# Ranking minibinder variants against 7,8-dihydroneopterin aldolase

The target was 7,8-dihydroneopterin aldolase from Cytophagales.

Target sequence: MEHTIALEGMEFFAYHGYFKEEQKIGNKYGVDLIVATNFEKAALTDDLDGTINYMELYEIVKQRMAISTKLLEHIGQNIVDDIYKKWEKSTNEVSVTIKKFNPPIGGICTASSITIKQ

Starting minibinder: PDDDLEDIARDLIAKVRENGEANAPRTFLEVMKKFGIDLDYDLDDESDRIKIRQYIRQAAELVRRLQ

Computed backbone of the complex, before any changes:
Amino acid sequence: MEHTIALEGMEFFAYHGYFKEEQKIGNKYGVDLIVATNFEKAALTDDLDGTINYMELYEIVKQRMAISTKLLEHIGQNIVDDIYKKWEKSTNEVSVTIKKFNPPIGGICTASSITIKQ
Amino acid sequence: PDDDLEDIARDLIAKVRENGEANAPRTFLEVMKKFGIDLDYDLDDESDRIKIRQYIRQAAELVRRLQ
């Protein structure tokens, strides 16, 4: 059983997408982030230094979601890379899911989504 | 391009309200063209009309958030 830190149900209005009208109109997006780490020290000592700060994880996601990007896969990979860059030795795995709600595909669809687990 | 994004949504929603829901697909194409995006959607095609209304809904969401 692994230790995980999660930010679930994050929502953003953003201007991602392959088509120009998507990039100009925007859409609502959802992000779930799960980071596998070892916070045994923080669990035992009540010390923030022994874990990964949720606020810093949110800021990484927020900054990447604010940059208009064609592919959700690329956004997801950038988030993963940013997390490993900042906590290289304490990050065991990152799982990020990005959803585009009500995607403009010409039919009923609650969301399109991608998940990266690295 | 970032400077115009909220303007596009506001103009689109205002004109859809002014012109009426029946004209919404045509209004969408006119507003996008005004902002430099010339789209070739077929307004007789149901899939294209649905896409347009999905985009209008997304613009309305942004306008609501800016209130």
């Amino acid at each position: 059983m692994e230790h995980t830190i999660a930010l679930e149900g994050m929502e953003f209005f953003a201007y991602h997408g392959y088509f120009k009208e998507e990039q100009k109109i925007g859409n609502k997006y959802g992000v779930d982030l799960i980071v596998a780490t070892n916070f045994e020290k923080a669990a035992l000592t009540d010390d923030l230094d022994g874990t990964i700060n949720y606020m810093e994880l949110y800021e990484i996601v927020k900054q990447r979601m604010a940059i208009s990007t064609k592919l959700l896969e690329h956004i997801g990979q950038n988030i993963v890379d940013d997390i490993y860059k900042k906590w290289e030795k304490s990050t065991n795995e990152v799982s990020v899911t990005i959803k585009k709600f009500n995607p403009p595909i010409g039919g009923i669809c609650t969301a399109s989504s991608i998940t990266i687990k690295q | 391009p970032d400077d115009d994004l909220e303007d596009i949504a506001r103009d689109l929603i205002a004109k859809v309200r002014e012109n009426g829901e029946a004209n919404a697909p045509r209004t969408f194409l006119e507003v996008m063209k005004k902002f430099g995006i010339d789209l070739d959607y077929d307004l007789d095609d149901e899939s294209d009309r649905i896409k347009i209304r999905q985009y209008i809904r997304q613009a309305a969401e942004l306008v609501r958030r800016l209130q």

All structures were predicted, and each verdict on binding was computed from their interfaces rather than measured.

## 1. F28W+L62Y

In the starting binder, Phe28 on helix 2 rested against target Ile25, and Leu62 on helix 3 against target Phe13. With both enlarged, the mutant ranked far worse. It could not be placed reliably on the target. Crowding was a plausible cause, but neither swap could be blamed alone.

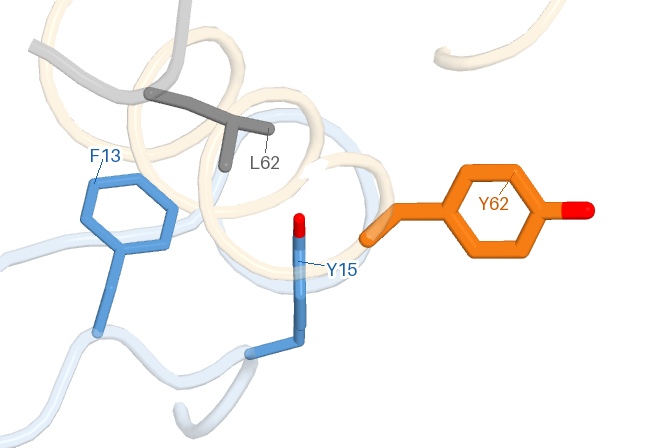
L62Y, overlaid on the starting pose near target Phe13 and Tyr15, with the old side chain gray, the new one orange and target residues blue. Each close-up shows one of several predicted models, with close polar atoms joined by dashes; the text goes by what most predictions agree on, which may be fewer bonds.

## 2. L5R

Leu5, on binder helix 1, lay against target Tyr15 and Lys24. Arginine was computed to be highly favorable, and this mutant became the incumbent. Arg5 kept that packing and hydrogen-bonded to the backbone of target Gln23, while binder Asp4 gained a salt bridge to target Lys24. The advantage probably came from a side chain long enough to pack while offering a polar tip.

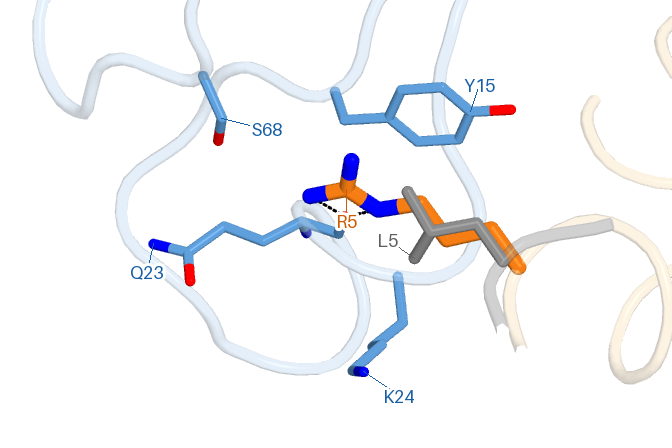
L5R beside target Tyr15, Gln23 and Lys24.

## 3. P1Y

The binder's N-terminal Pro1 had no lasting contact with the target. Tyrosine left the ranking about the same and was not kept. It only grazed target Lys24, probably too lightly to matter. Elsewhere, binder Gln58 gained hydrogen bonds to the backbone of target Lys28 and Phe101, and binder Gln54 lost its bond to target Asn102.

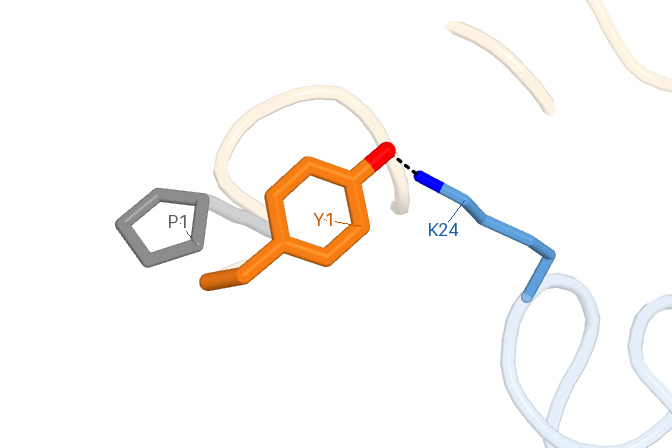
P1Y near target Lys24.

## 4. Q58F

Gln58, on binder helix 3, touched target Asn27 and hydrogen-bonded to the backbone of target Asn102. Phenylalanine was predicted to be harmless but no help, so the incumbent stayed. The ring spread across target Ile25, Gly26, Asn27, Asn102 and Pro104. That broader packing may have been offset by lost hydrogen bonds, both here and from binder Gln54 to target Asn102 and Ile105.

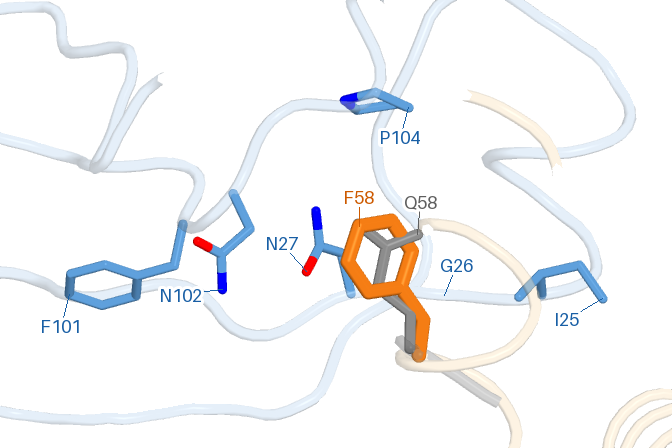
Q58F among target Ile25, Gly26, Asn27, Asn102 and Pro104.

## 5. F28Q+Y55W

Binder Phe28 leaned on target Ile25, which Tyr55 on binder helix 3 also contacted, along with target Glu21, Glu22 and Pro104. The pair of swaps was computed to be strongly unfavorable. No dependable binding pose emerged. Removing one ring and enlarging another may have disrupted the packing around target Ile25, though their effects could not be separated.

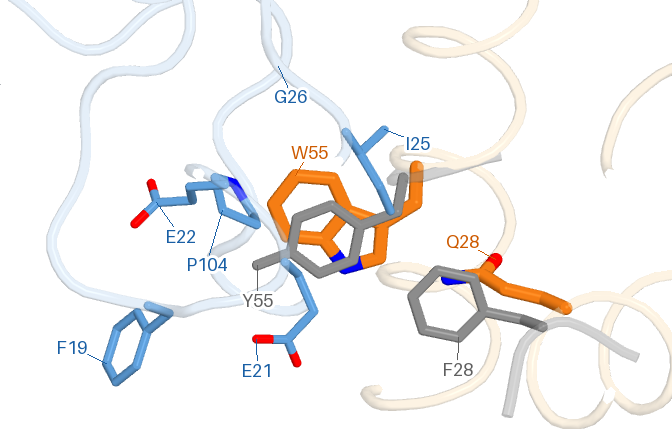
F28Q+Y55W around target Glu21, Glu22, Ile25 and Pro104.

## 6. Q58N

This swap shortened binder Gln58, the amide contacting target Asn27 and the Asn102 backbone, by a methylene. The mutant ranked better and became the incumbent. Asn58 retained those contacts and added packing and further hydrogen bonding with target Asn102, suggesting that the shorter amide fitted more closely.

Binder Gln54 now bonded to target Asn102 through its backbone instead of its side chain. Farther away, binder Arg65 gained a salt bridge to target Glu11, and binder Asp2 lost its bridge to target Lys24.

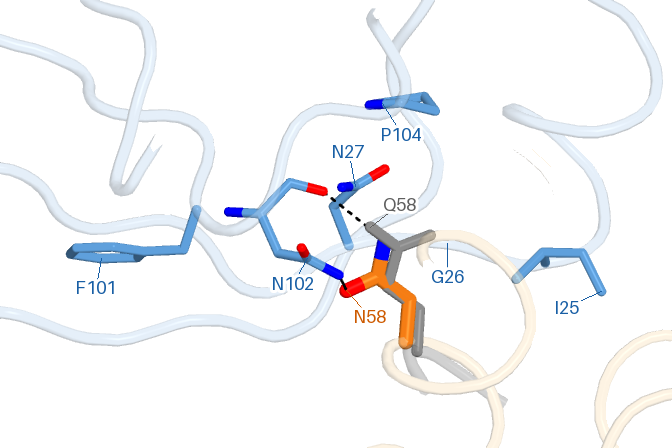
Q58N beside target Asn27, Phe101 and Asn102.

## 7. P1S+R57G

Binder Pro1 still lacked a steady partner, whereas Arg57 on helix 3 packed against target Asn102 and hydrogen-bonded to it. Together the swaps were predicted to be helpful, and both were carried forward. The Ser1 backbone hydrogen-bonded to target Lys24, while Gly57 scarcely reached target Asn102. The gain could have reflected the new terminal bond, less crowding around Asn102, or both; neither swap was tested alone.

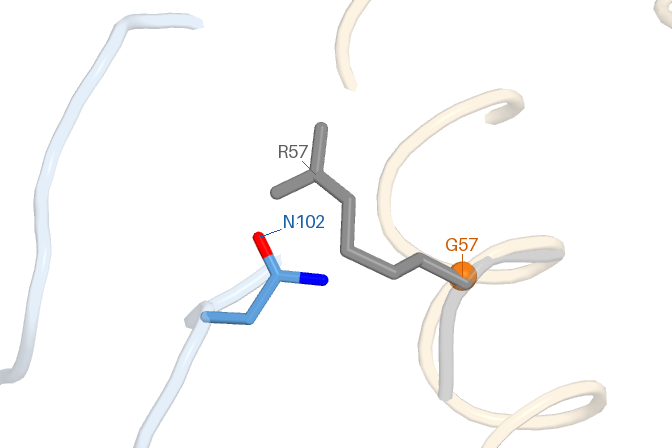
R57G next to target Asn102.

## 8. I8L

Ile8, on binder helix 1, sat against target Lys24. The leucine mutant ranked level with the incumbent and was set aside. Leu8 made the same contact, so either isomer apparently suited the lysine's aliphatic stem. Packing of binder Phe28 on target Ile25 and binder Tyr41 on target Glu21 lapsed without evident cost.

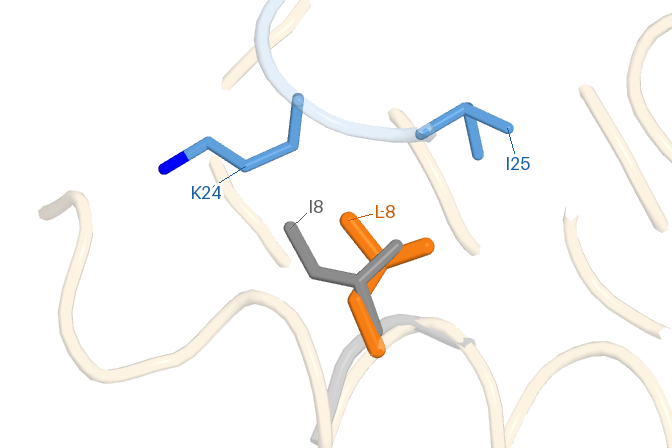
I8L beside target Lys24 and Ile25.

## 9. K51R

Lys51, on binder helix 3, lay along target Ile105 and Gly106. Arginine was computed to be neutral and was not adopted. It preserved the packing and added a hydrogen bond to the backbone of target Pro104. That bond perhaps did little more than replace one to water.

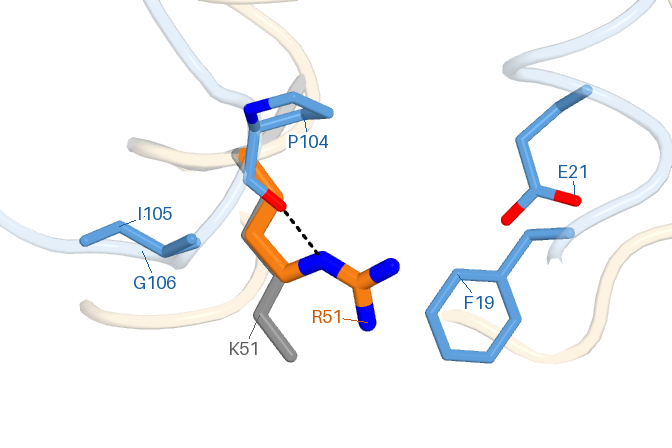
K51R near target Pro104, Ile105 and Gly106.

## 10. R5Q

Binder Arg5 packed against target Tyr15 and Lys24 and bonded to the Gln23 backbone. With glutamine the ranking hardly moved, and arginine stayed. Gln5 reproduced those contacts, which suggested that reach and hydrogen bonding mattered more than positive charge. Target Lys24 meanwhile lost its bond to binder Ser1 but gained a salt bridge with binder Asp2 and packing with binder Asp4.

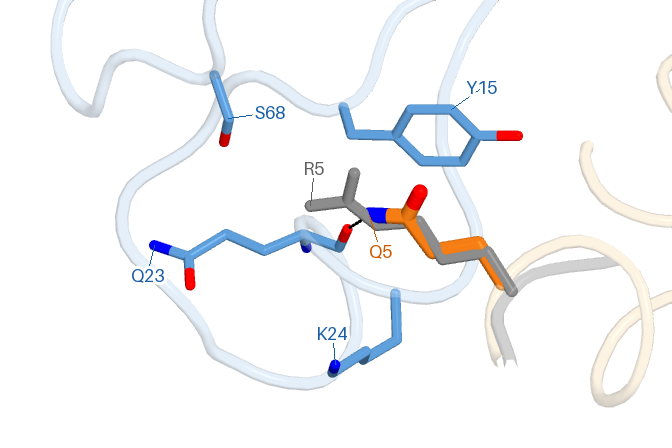
R5Q beside target Tyr15, Gln23 and Lys24.

## 11. R65I

Near the end of binder helix 3, Arg65 formed a salt bridge with target Glu11 and rested on target Phe13. Isoleucine was predicted to be harmless, without displacing the incumbent. It kept the contact with the ring and gave up the salt bridge, implying that the charge pair was dispensable.

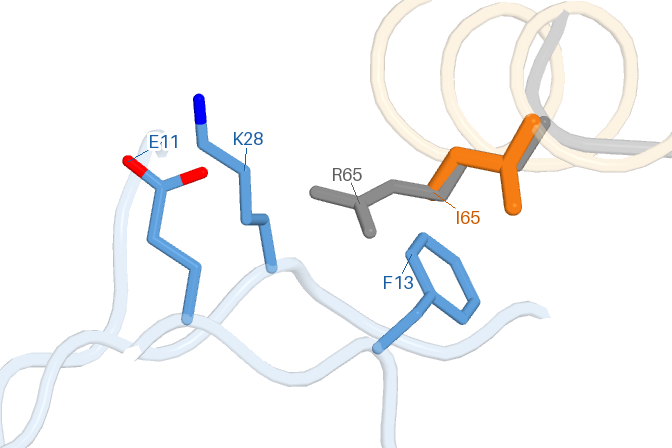
R65I near target Glu11, Phe13 and Lys28.

## 12. S47T

Ser47, on binder helix 3, only brushed target Ile105 and Gly106. The threonine mutant ranked about the same and was not retained. Thr47 settled against target Gly106, while binder Ile50 lost contact with target Gly107, possibly an even trade along that loop. Binder Asp2 also regained its salt bridge to target Lys24.

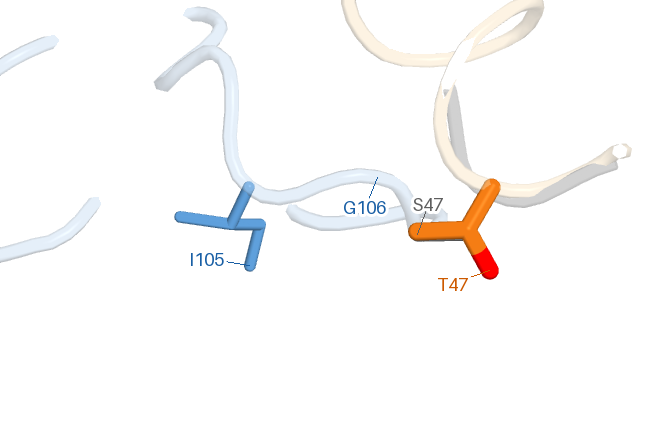
S47T beside target Ile105 and Gly106.

## 13. R65L

Binder Arg65, still paired with target Glu11 and lying on target Phe13, was next replaced by leucine. This swap was computed to be neutral, leaving the incumbent in place. Like isoleucine, leucine held only the Phe13 contact, so an aliphatic surface against that ring appeared sufficient.

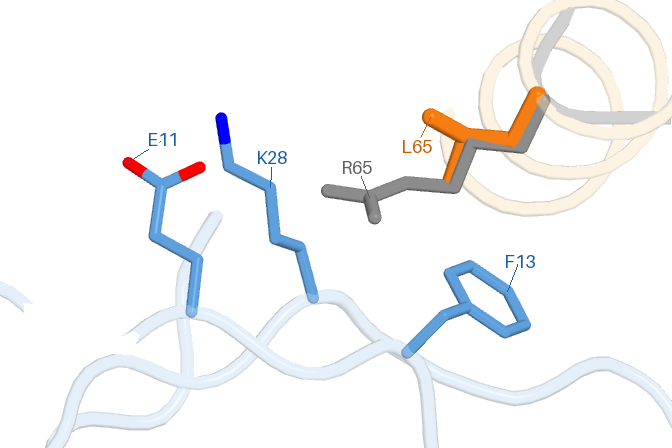
R65L near target Glu11, Phe13 and Lys28.

## 14. L39Y

Leu39, in the binder loop between helices 2 and 3, touched target Glu21. Tyrosine was predicted to be very harmful. It still reached Glu21, but binder Met32 no longer did, and binder Phe28 and Tyr55 both came away from target Ile25. The larger ring probably disturbed the neighboring hydrophobic cluster.

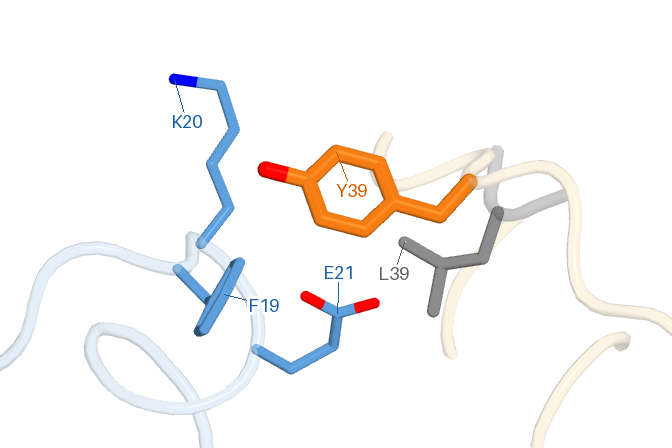
L39Y beside target Phe19, Lys20 and Glu21.

## 15. R5G

This swap removed the side chain of binder Arg5, which contacted target Tyr15, Lys24 and the Gln23 backbone. The mutant ranked far below the incumbent. Gly5 made only glancing contact with Tyr15 and Lys24, and the hydrogen bond was gone. Those losses were the likely cause, perhaps compounded by glycine's low helix propensity. Binder Tyr41 also lost its packing on target Glu21, and binder Arg65 came close to the like-charged target Lys28.

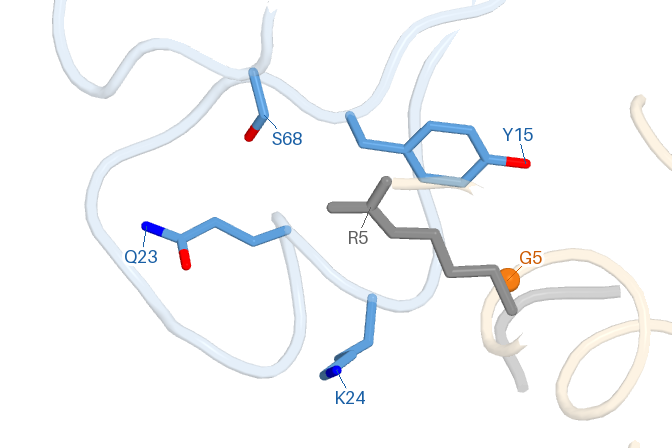
R5G beside target Tyr15, Gln23 and Lys24.

## 16. A22E+K51R

Ala22, on binder helix 2, had no consistent target contact, while binder Lys51 lay along target Ile105 and Gly106. The double mutant ranked much like the incumbent, and neither swap was kept. Glu22 found no stable partner, and Arg51 again kept the packing and bonded to the backbone of target Pro104. Since K51R alone had been neutral, the glutamate apparently contributed little.

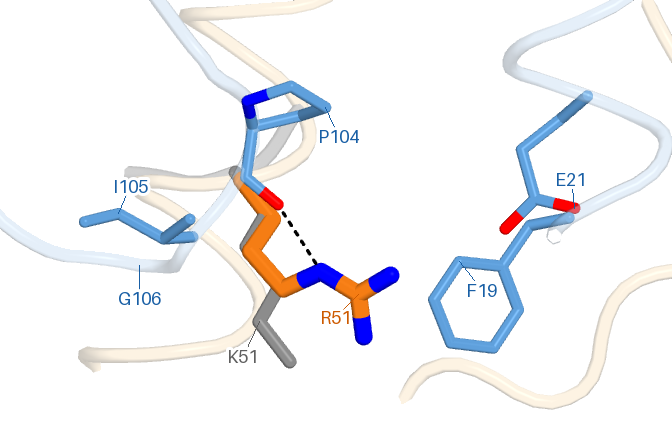
K51R with target Glu21, Pro104, Ile105 and Gly106.

## The best design and what the predictions favored

The final incumbent, from mutant 7, carried P1S+L5R+R57G+Q58N. It ranked far better than the start, and its interface was predicted with confidence.

Final sequence: SDDDREDIARDLIAKVRENGEANAPRTFLEVMKKFGIDLDYDLDDESDRIKIRQYIGNAAELVRRLQ

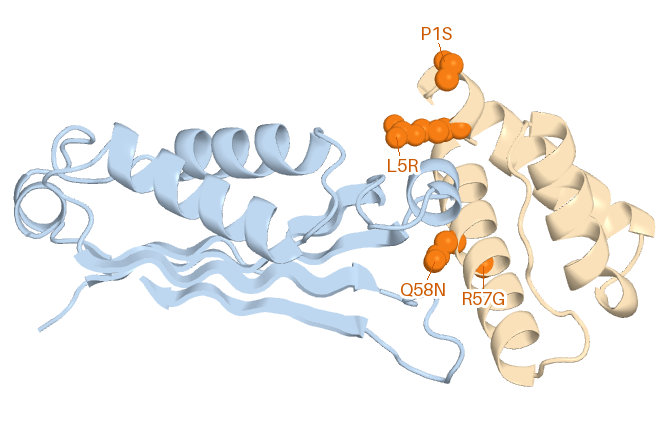
The whole final complex, with the target pale blue, the binder pale orange and side chains that differ from the start as orange spheres.

Around target Tyr15, Gln23 and Lys24, the predictions favored a long side chain with a hydrogen-bonding tip at binder position 5. Arginine and glutamine served about equally, whereas leucine and glycine ranked far worse than arginine. Binder Ser1, Asp4, Ile8 and Ile37 surrounded target Lys24, supplying polar partners for its amine and aliphatic packing for its stem.

Along the target loop from Asn102 to Gly107, the favored design relied on amides. Binder Gln54, never varied, hydrogen-bonded along the loop's backbone, and asparagine at position 58 outranked glutamine, while phenylalanine brought no gain. Binder Gly57 was supported only in combination with Ser1.

Around target Glu21 and Ile25, the predictions favored retaining the binder's aromatic and aliphatic cluster of Phe28, Met32, Leu39, Tyr41 and Tyr55. Target Phe13 was covered by binder Glu61, Leu62 and position 65, where arginine, isoleucine and leucine ranked alike. The changes to avoid were R5G, L39Y and, as pairs, F28W+L62Y and F28Q+Y55W. Extra contacts from binder positions 47 and 51 brought no predicted gain in binding.